Researcher: The target is the ribonuclease P protein component from Bacteria candidate phyla: MLPKKNRLTKKGDFERVSSKGNYFSFQNISLKTTSNNSSFPRIGFSIGKKISVKAINRNQIKRVLRESFQEHLPKIAEGVDIVVYFKKDNQSEKLIDSKKTAARVEKLLKKANLIQ

The starting nanobody, numbered sequentially along its chain, is: QVQLQESGGGTVQPGGSLKLSCSAAPEFTISDYVMGWFRQAPGQEREFVAGILRSGRLTYYADSVKGRFTISRDNAMNAVYLQMNSVKAEDTAVYYCAAKKTPRVRFDVSDFDYWGQGTQVTVSS

Computed backbone of the complex, before any changes:
């Protein structure tokens, strides 16, 4: 989904972004972001068992979020690491709404000054 | 010590064109910075005009200049440019080159750490 060069995968990188990153949120989606030493944005997803104990559901959420971020990838700022978080809202464990999520992701990226 | 210096300002007729240059001192490695052009008219606050990421891949413009102005950079020549086309009276201002290290797409005056002295552009008929 995301190109390999745009994936944040190492535990140490997640920990660095978690400790040094600036926090931004919009509705049930949030992120932390900090600079990296490359020319590429790198994006990782941190979706824990508190959201759903079922791996299928967590993977569905990650997939929708990944697709939403990928739409913006050509416009995302250079040299940033991003860790994306998801929170339960009042809605059930039903299938995540892709259109609603895409709109929230766009608002979040603008709020964080990662896109214009 | 001054790290950025603008040039190319002057008088131009409405509808005309002008190209501004921003040269960096040899010890100032422009490729490490997000660069921007700002302007300030008499009695106004300094406002964003155009911005460009370190590689030149992405450029940003104030709505008032979109389609008329083009920012570019030549990292090998340690320089940034602003091509001003179809100029209008409201483009009259002192134009400043500025640099910041933070990669985020935010172009407030407070985000920029290094500034040139400015070059006057006057649009008159």
């Amino acid at each position: 989904m995301l190109p390999k060069k745009n994936r944040l995968t190492k535990k140490g990188d997640f920990e660095r972004v978690s400790s040094k990153g600036n926090y931004f949120s919009f509705q049930n989606i949030s992120l932390k972001t900090t600079s990296n030493n490359s020319s590429f944005p790198r994006i990782g997803f941190s979706i824990g068992k508190k959201i759903s104990v079922k791996a299928i559901n967590r993977n569905q959420i990650k997939r929708v979020l990944r697709e939403s971020f990928q739409e913006h990838l050509p416009k995302i700022a250079e040299g940033v690491d991003i860790v994306v978080y998801f929170k339960k809202d009042n809605q059930s464990e039903k299938l995540i709404d892709s259109k609603k999520t895409a709109a929230r992701v766009e608002k979040l990226l603008k709020k964080a000054n990662l896109i214009q | 010590q001054v790290q950025l210096q603008e040039s190319g300002g002057g008088t131009v007729q409405p509808g005309g064109s002008l190209k501004l240059s921003c040269s960096a001192a040899p010890e100032f490695t422009i490729s490490d910075y997000v660069m921007g052009w700002f302007r300030q008219a008499p009695g106004q606050e300094r406002e964003f005009v155009a911005g460009i990421l370190r590689s030149g891949r992405l450029t940003y413009y104030a709505d008032s200049v979109k389609g008329r102005f083009t920012i570019s950079r030549d990292n090998a020549m340690n320089a940034v440019y602003l091509q001003m086309n179809s100029v209008k009276a409201e483009d009259t201002a002192v134009y400043y080159c500025a640099a910041k290290k933070t990669p985020r797409v935010r172009f407030d005056v407070s985000d920029f750490d290094y500034w040139g002295q400015g070059t006057q552009v006057t649009v008159s008929s």

Modeller: All structures and binding outcomes here are predictions from computer models, not measurements.

Researcher: In the first trial, the binder's L58, in CDR2, rests against the target's K75. Does the L58->F variant show enhanced affinity over the starting design?

Modeller: No, predicted affinity is diminished, and no reliable pose emerges. A rigid aromatic ring may fit poorly beside that target loop. The start remains the running best.

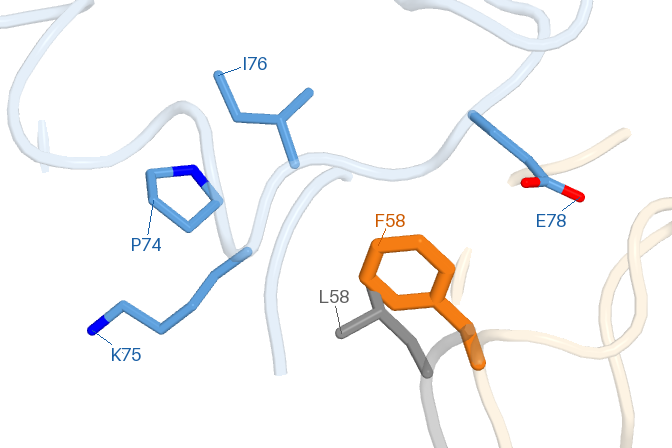
L58->F near the target's K75 and E78, with the old side chain gray, the new one orange and target residues blue. Each close-up shows one of several predicted models, with close polar atoms joined by dashes; the text follows the consensus of the predictions, so the two can differ.

Researcher: Can you assess whether L58->M, at that same contact with K75, makes a better or a worse binder?

Modeller: Neither; predicted binding stays comparable, so L58 stays. Flexible methionine touches the target's K75 and A77. The binder's R54 gains a hydrogen bond to the target's N36 backbone, while its R57 loses those to P74 and I76. The changes may cancel out.

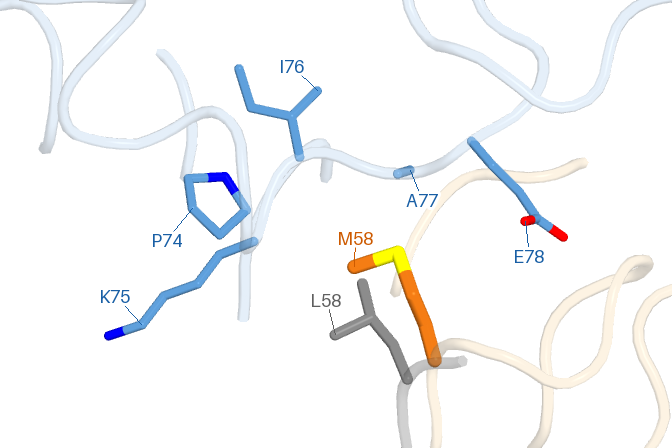
L58->M beside the target's K75 and A77.

Researcher: Consider R57->D, R104->F and V105->A together. R57 hydrogen-bonds to the target's P74 and I76 backbone and forms a salt bridge with E78. In CDR3, R104 bonds to the target's A112 backbone and touches N113, while V105 pairs backbones with N113 and contacts I115 and Q116. Does this raise, lower or preserve binding?

Modeller: It lowers predicted binding, leaving no dependable pose. Aspartate could repel E78, and alanine offers less nonpolar surface, but no single swap can be blamed.

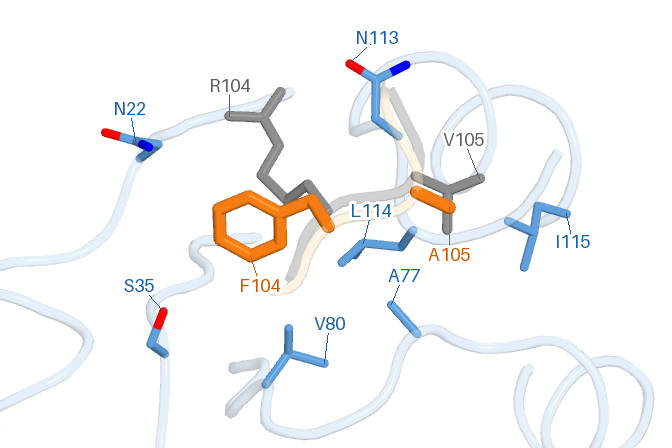
R104->F and V105->A overlaid on the earlier pose, near the target's N113 and I115.

Researcher: I'm worried that combining L53->H, R57->Y and R106->Y might wreck binding. L53 in CDR2 and R57 both meet the target's E78, and R106 in CDR3 touches its N113. Should I be?

Modeller: Yes, binding is predicted to worsen, and the placement is uncertain. Tyrosine cannot replace R57's positive charge, though the other swaps may contribute.

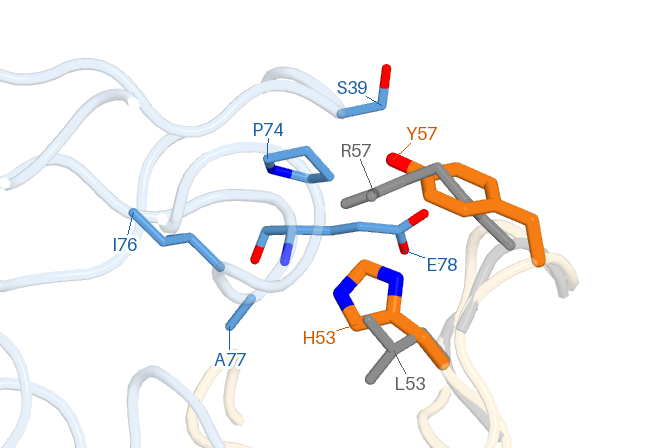
R57->Y and L53->H overlaid on the earlier pose, near the target's I76 and E78.

Researcher: V105 lies along the target's C-terminal tail, touching N113, I115 and Q116. Does V105->Y enhance affinity over the running best?

Modeller: No, modelled affinity is diminished, with no convincing pose. Tyrosine may be too bulky for a spot where the two backbones come close enough to bond.

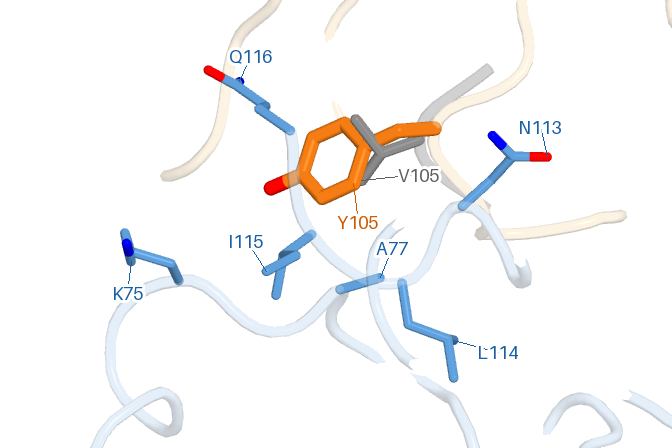
V105->Y beside the target's N113, I115 and Q116.

Researcher: S55 in CDR2 hydrogen-bonds to the target's E78, R57 pairs with that same charge, and R106 touches N113. Do S55->R, R57->Y and R106->T make a better or a worse binder?

Modeller: A worse binder, by prediction, and the model cannot place it reliably. Arginine at 55 might suit an acidic neighbour in charge yet be too long, although this trial cannot separate the three swaps.

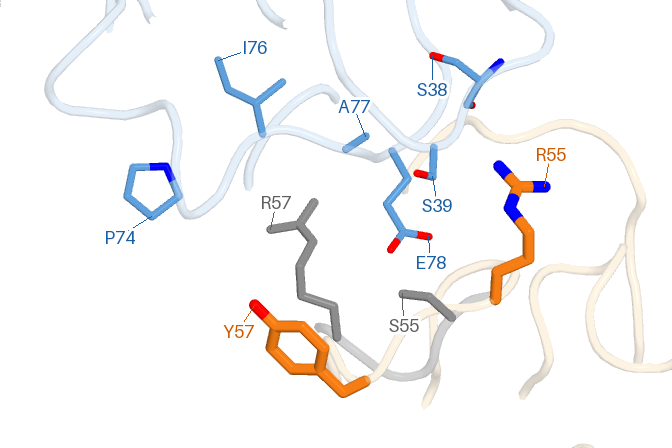
R57->Y and S55->R overlaid on the earlier pose, near the target's S39 and E78.

Researcher: Consider L53->H alone, where leucine leans on the target's E78. Does it raise, lower or preserve binding?

Modeller: It lowers computed binding, again without a trustworthy pose. Leucine's nonpolar contact may suit this spot better than a flat, polar ring.

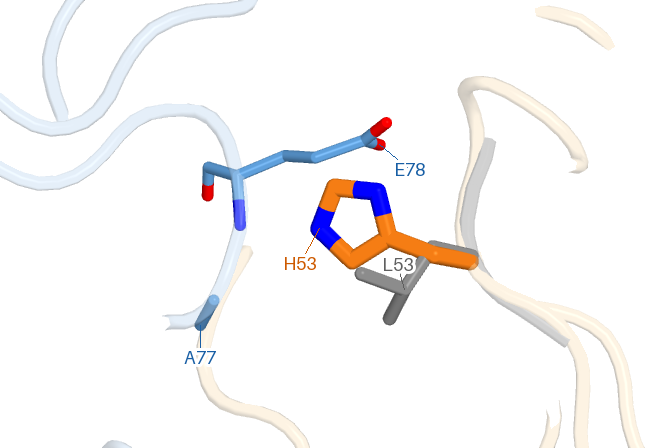
L53->H overlaid on the earlier pose, beside the target's A77 and E78.

Researcher: R57->S replaces the side chain that reaches the target's P74, I76 and E78. Should I worry about binding?

Modeller: Yes, it is predicted to worsen, and no pose is well supported. Serine is short and neutral, so it probably cannot bridge those backbone oxygens and the acidic side chain.

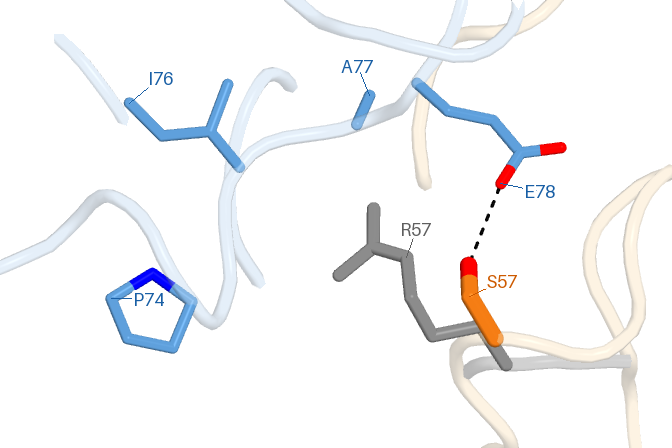
R57->S facing the target's P74, I76 and E78.

Researcher: Does R57->I, facing those same three target residues, show enhanced affinity over the running best?

Modeller: No, expected affinity is diminished, with the pose unresolved. Isoleucine's side chain has neither charge nor hydrogen-bond donors, which this polar patch seems to call for. The starting design is still the running best.

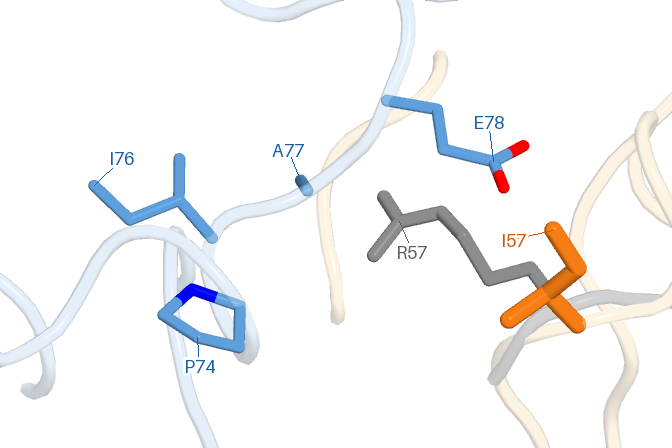
R57->I facing the target's P74, I76 and E78.

Researcher: Back to V105, which bonds to the target's N113 backbone and touches I115 and Q116. Does V105->I make a better or a worse binder?

Modeller: A better binder, the model predicts, and it becomes the running best. I105 keeps those contacts and also reaches the target's A77. One extra carbon seems to fill a small space without tyrosine's bulk.

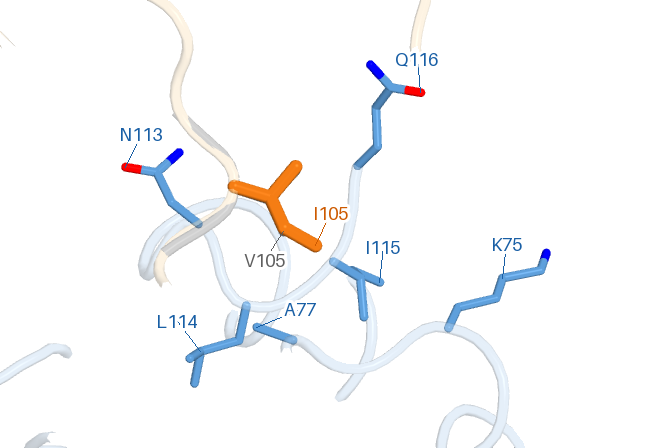
V105->I among the target's A77, N113, I115 and Q116.

Researcher: Consider S55->E. In the running best, serine hydrogen-bonds to the target's E78 through both backbone and side chain. Does the swap raise, lower or preserve binding?

Modeller: It sharply lowers predicted binding, and no credible pose remains. Glutamate probably puts like charges together while removing a well-placed hydroxyl.

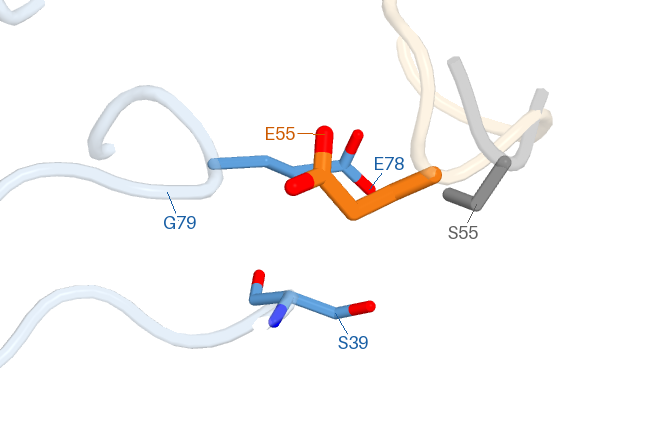
S55->E overlaid on the earlier pose, near the target's E78 and G79.

Researcher: I105 contacts the target's A77, I115 and Q116 and pairs with the N113 backbone. Should I worry about I105->T?

Modeller: Yes, binding is predicted to worsen greatly, with no settled pose. Threonine is shaped much like valine but carries a hydroxyl, so the site probably needs nonpolar character as well as the right size.

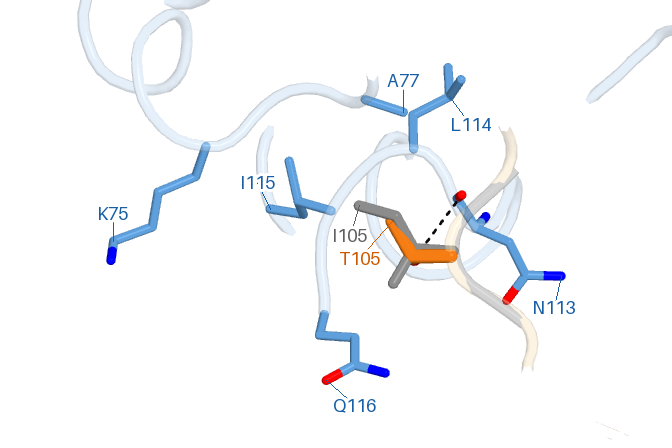
I105->T among the target's A77, N113 and I115.

Researcher: In the running best, R104's only contact is with the target's N113. Does R104->L enhance affinity?

Modeller: Yes, predicted affinity is enhanced, and L104 joins I105 in the running best. Leucine still touches N113, while the binder's P103 loses contact with the target's S35. The contacts don't explain the gain; perhaps an unpaired charge was a burden here.

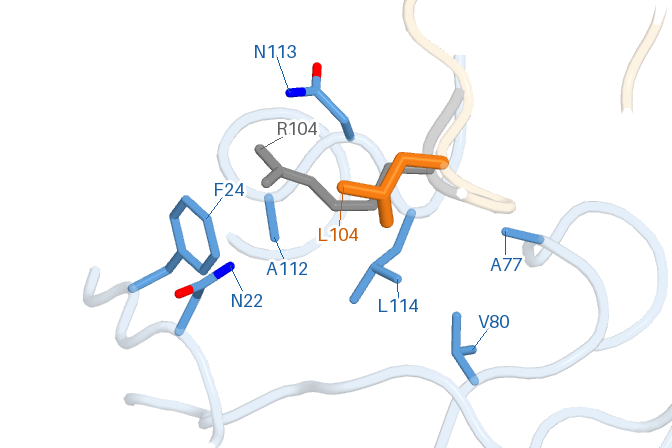
R104->L near the target's F24, A112 and N113.

Researcher: R57 still bonds to the target's P74, I76 and E78. On this new background, does R57->S make a better or a worse binder?

Modeller: A worse binder again, as modelled. This time there is a pose: serine hydrogen-bonds to E78, but the salt bridge and both bonds to the target backbone are gone, which likely explains the drop.

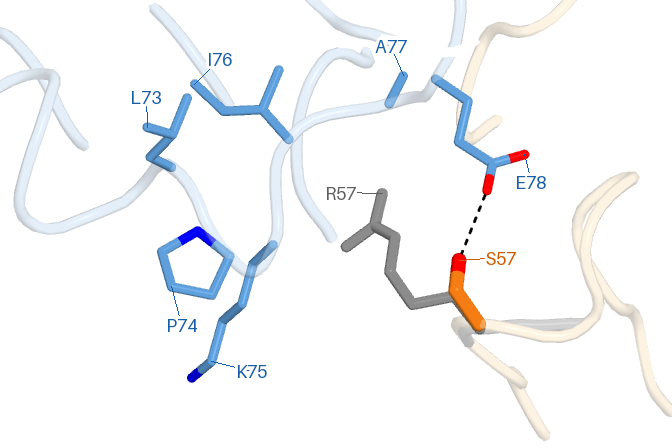
R57->S beside the target's P74, I76 and E78.

Researcher: Consider S55->N, L58->I and L104->P, whose current residues meet the target's E78, K75 and N113 respectively. Do they raise, lower or preserve binding?

Modeller: They lower predicted binding by a wide margin, and the pose is unclear. Proline could distort CDR3 beside its backbone pairing, or asparagine could disturb the bonds to E78, but neither is isolated.

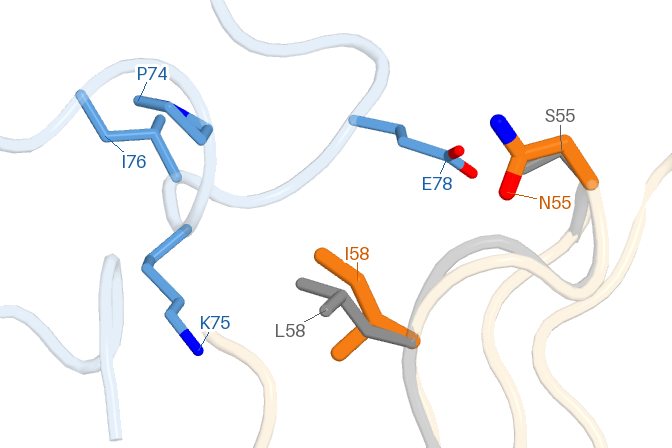
L58->I and S55->N overlaid on the earlier pose, near the target's K75 and E78.

Researcher: R54 in CDR2 now hydrogen-bonds to the target's S38 backbone and, through its own backbone, to E78. Should I worry about R54->L?

Modeller: No, it seems to leave predicted binding alone, and the running best is unchanged. Leucine gives up the S38 bond but keeps the one to E78 and nestles against that residue, while R57 loses its bond to I76. The backbone may matter more than the side chain at 54.

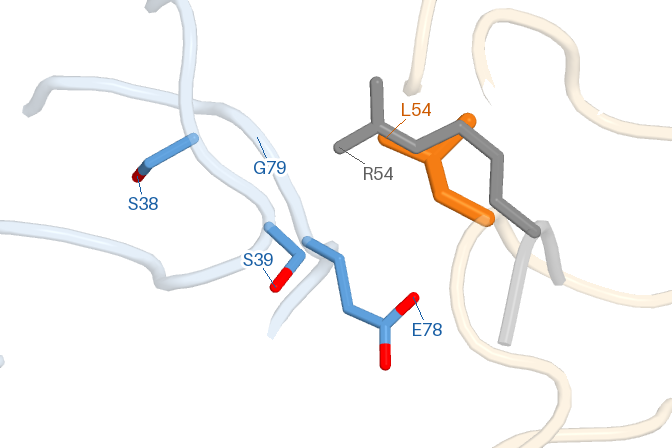
R54->L near the target's S38, S39 and E78.

Researcher: R57 bonds to the target's P74, I76 and E78, L58 touches K75, and P103 in CDR3 rests on V80. Do R57->H, L58->T and P103->R enhance affinity over the running best?

Modeller: No, computed affinity is much diminished, without a reliable pose. Losing R57 hurt in the single swaps and may hurt here, but the share of each swap is unknown.

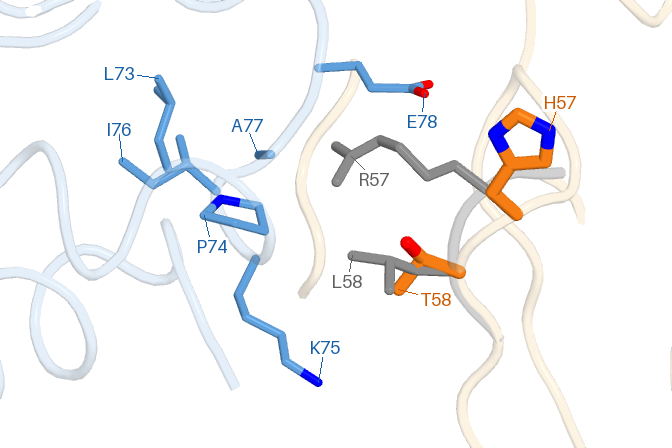
R57->H and L58->T overlaid on the earlier pose, near the target's K75, I76 and E78.

Researcher: R54 bonds to the target's S38 and E78, L58 touches K75, and P103 touches V80. Do R54->L, L58->Q and P103->R make a better or a worse binder?

Modeller: A far better binder, by prediction, and all three are kept. L54 touches the target's S39 and retains its backbone bond to E78. Q58 still meets K75 and adds hydrogen bonds to E78 and the I76 backbone. R103 lies against S35 and G79 and bonds to the N36 and G79 backbone. The binder's L104 also reaches the target's L114, while R57 loses its bonds to P74, I76 and E78.

Q58 may be taking over R57's role while R103 adds a second polar anchor. R54->L was neutral alone, and the other two were never tried singly, so the credit belongs to the combination.

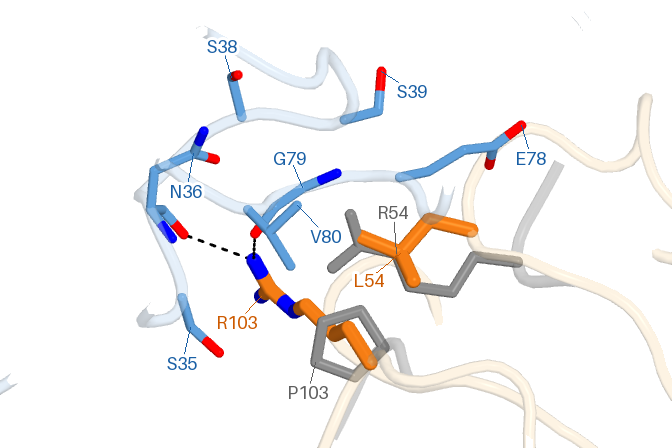
P103->R and R54->L near the target's S35, N36, S39, E78 and G79.

Researcher: Which design is best overall, and what does this target want?

Modeller: The best carries R54->L, L58->Q, P103->R, R104->L and V105->I. It has a confidently modelled interface and is predicted to bind far better than the start: QVQLQESGGGTVQPGGSLKLSCSAAPEFTISDYVMGWFRQAPGQEREFVAGILLSGRQTYYADSVKGRFTISRDNAMNAVYLQMNSVKAEDTAVYYCAAKKTRLIRFDVSDFDYWGQGTQVTVSS

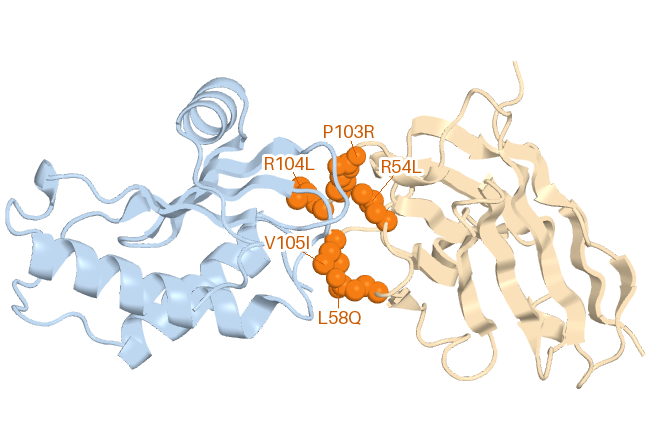
The whole final complex, with the target pale blue, the binder pale orange and side chains that differ from the start as orange spheres.

Modeller: The predictions favor a CDR2 that surrounds the target's E78, with leucine at 53, a backbone hydrogen bond from 54 and a small serine at 55. They also favor a side chain that donates hydrogen bonds to both E78 and the nearby target backbone. R57 does this initially and Q58 does it in the final design, although removing R57 there is untested.

Along the target's tail, they favor nonpolar CDR3 residues: leucine at 104 against N113 and L114, and isoleucine at 105 against A77 and I115, with its backbone paired to N113. The binder's Y60 and R106 add contacts with Q116 and N113. In the best combination, arginine at 103 reaches the target's N36 and G79 backbone.

The predictions argue against an acid at 55, histidine at 53, phenylalanine at 58, a bulky or polar side chain at 105, and giving up R57 while nothing else supplies its bonds.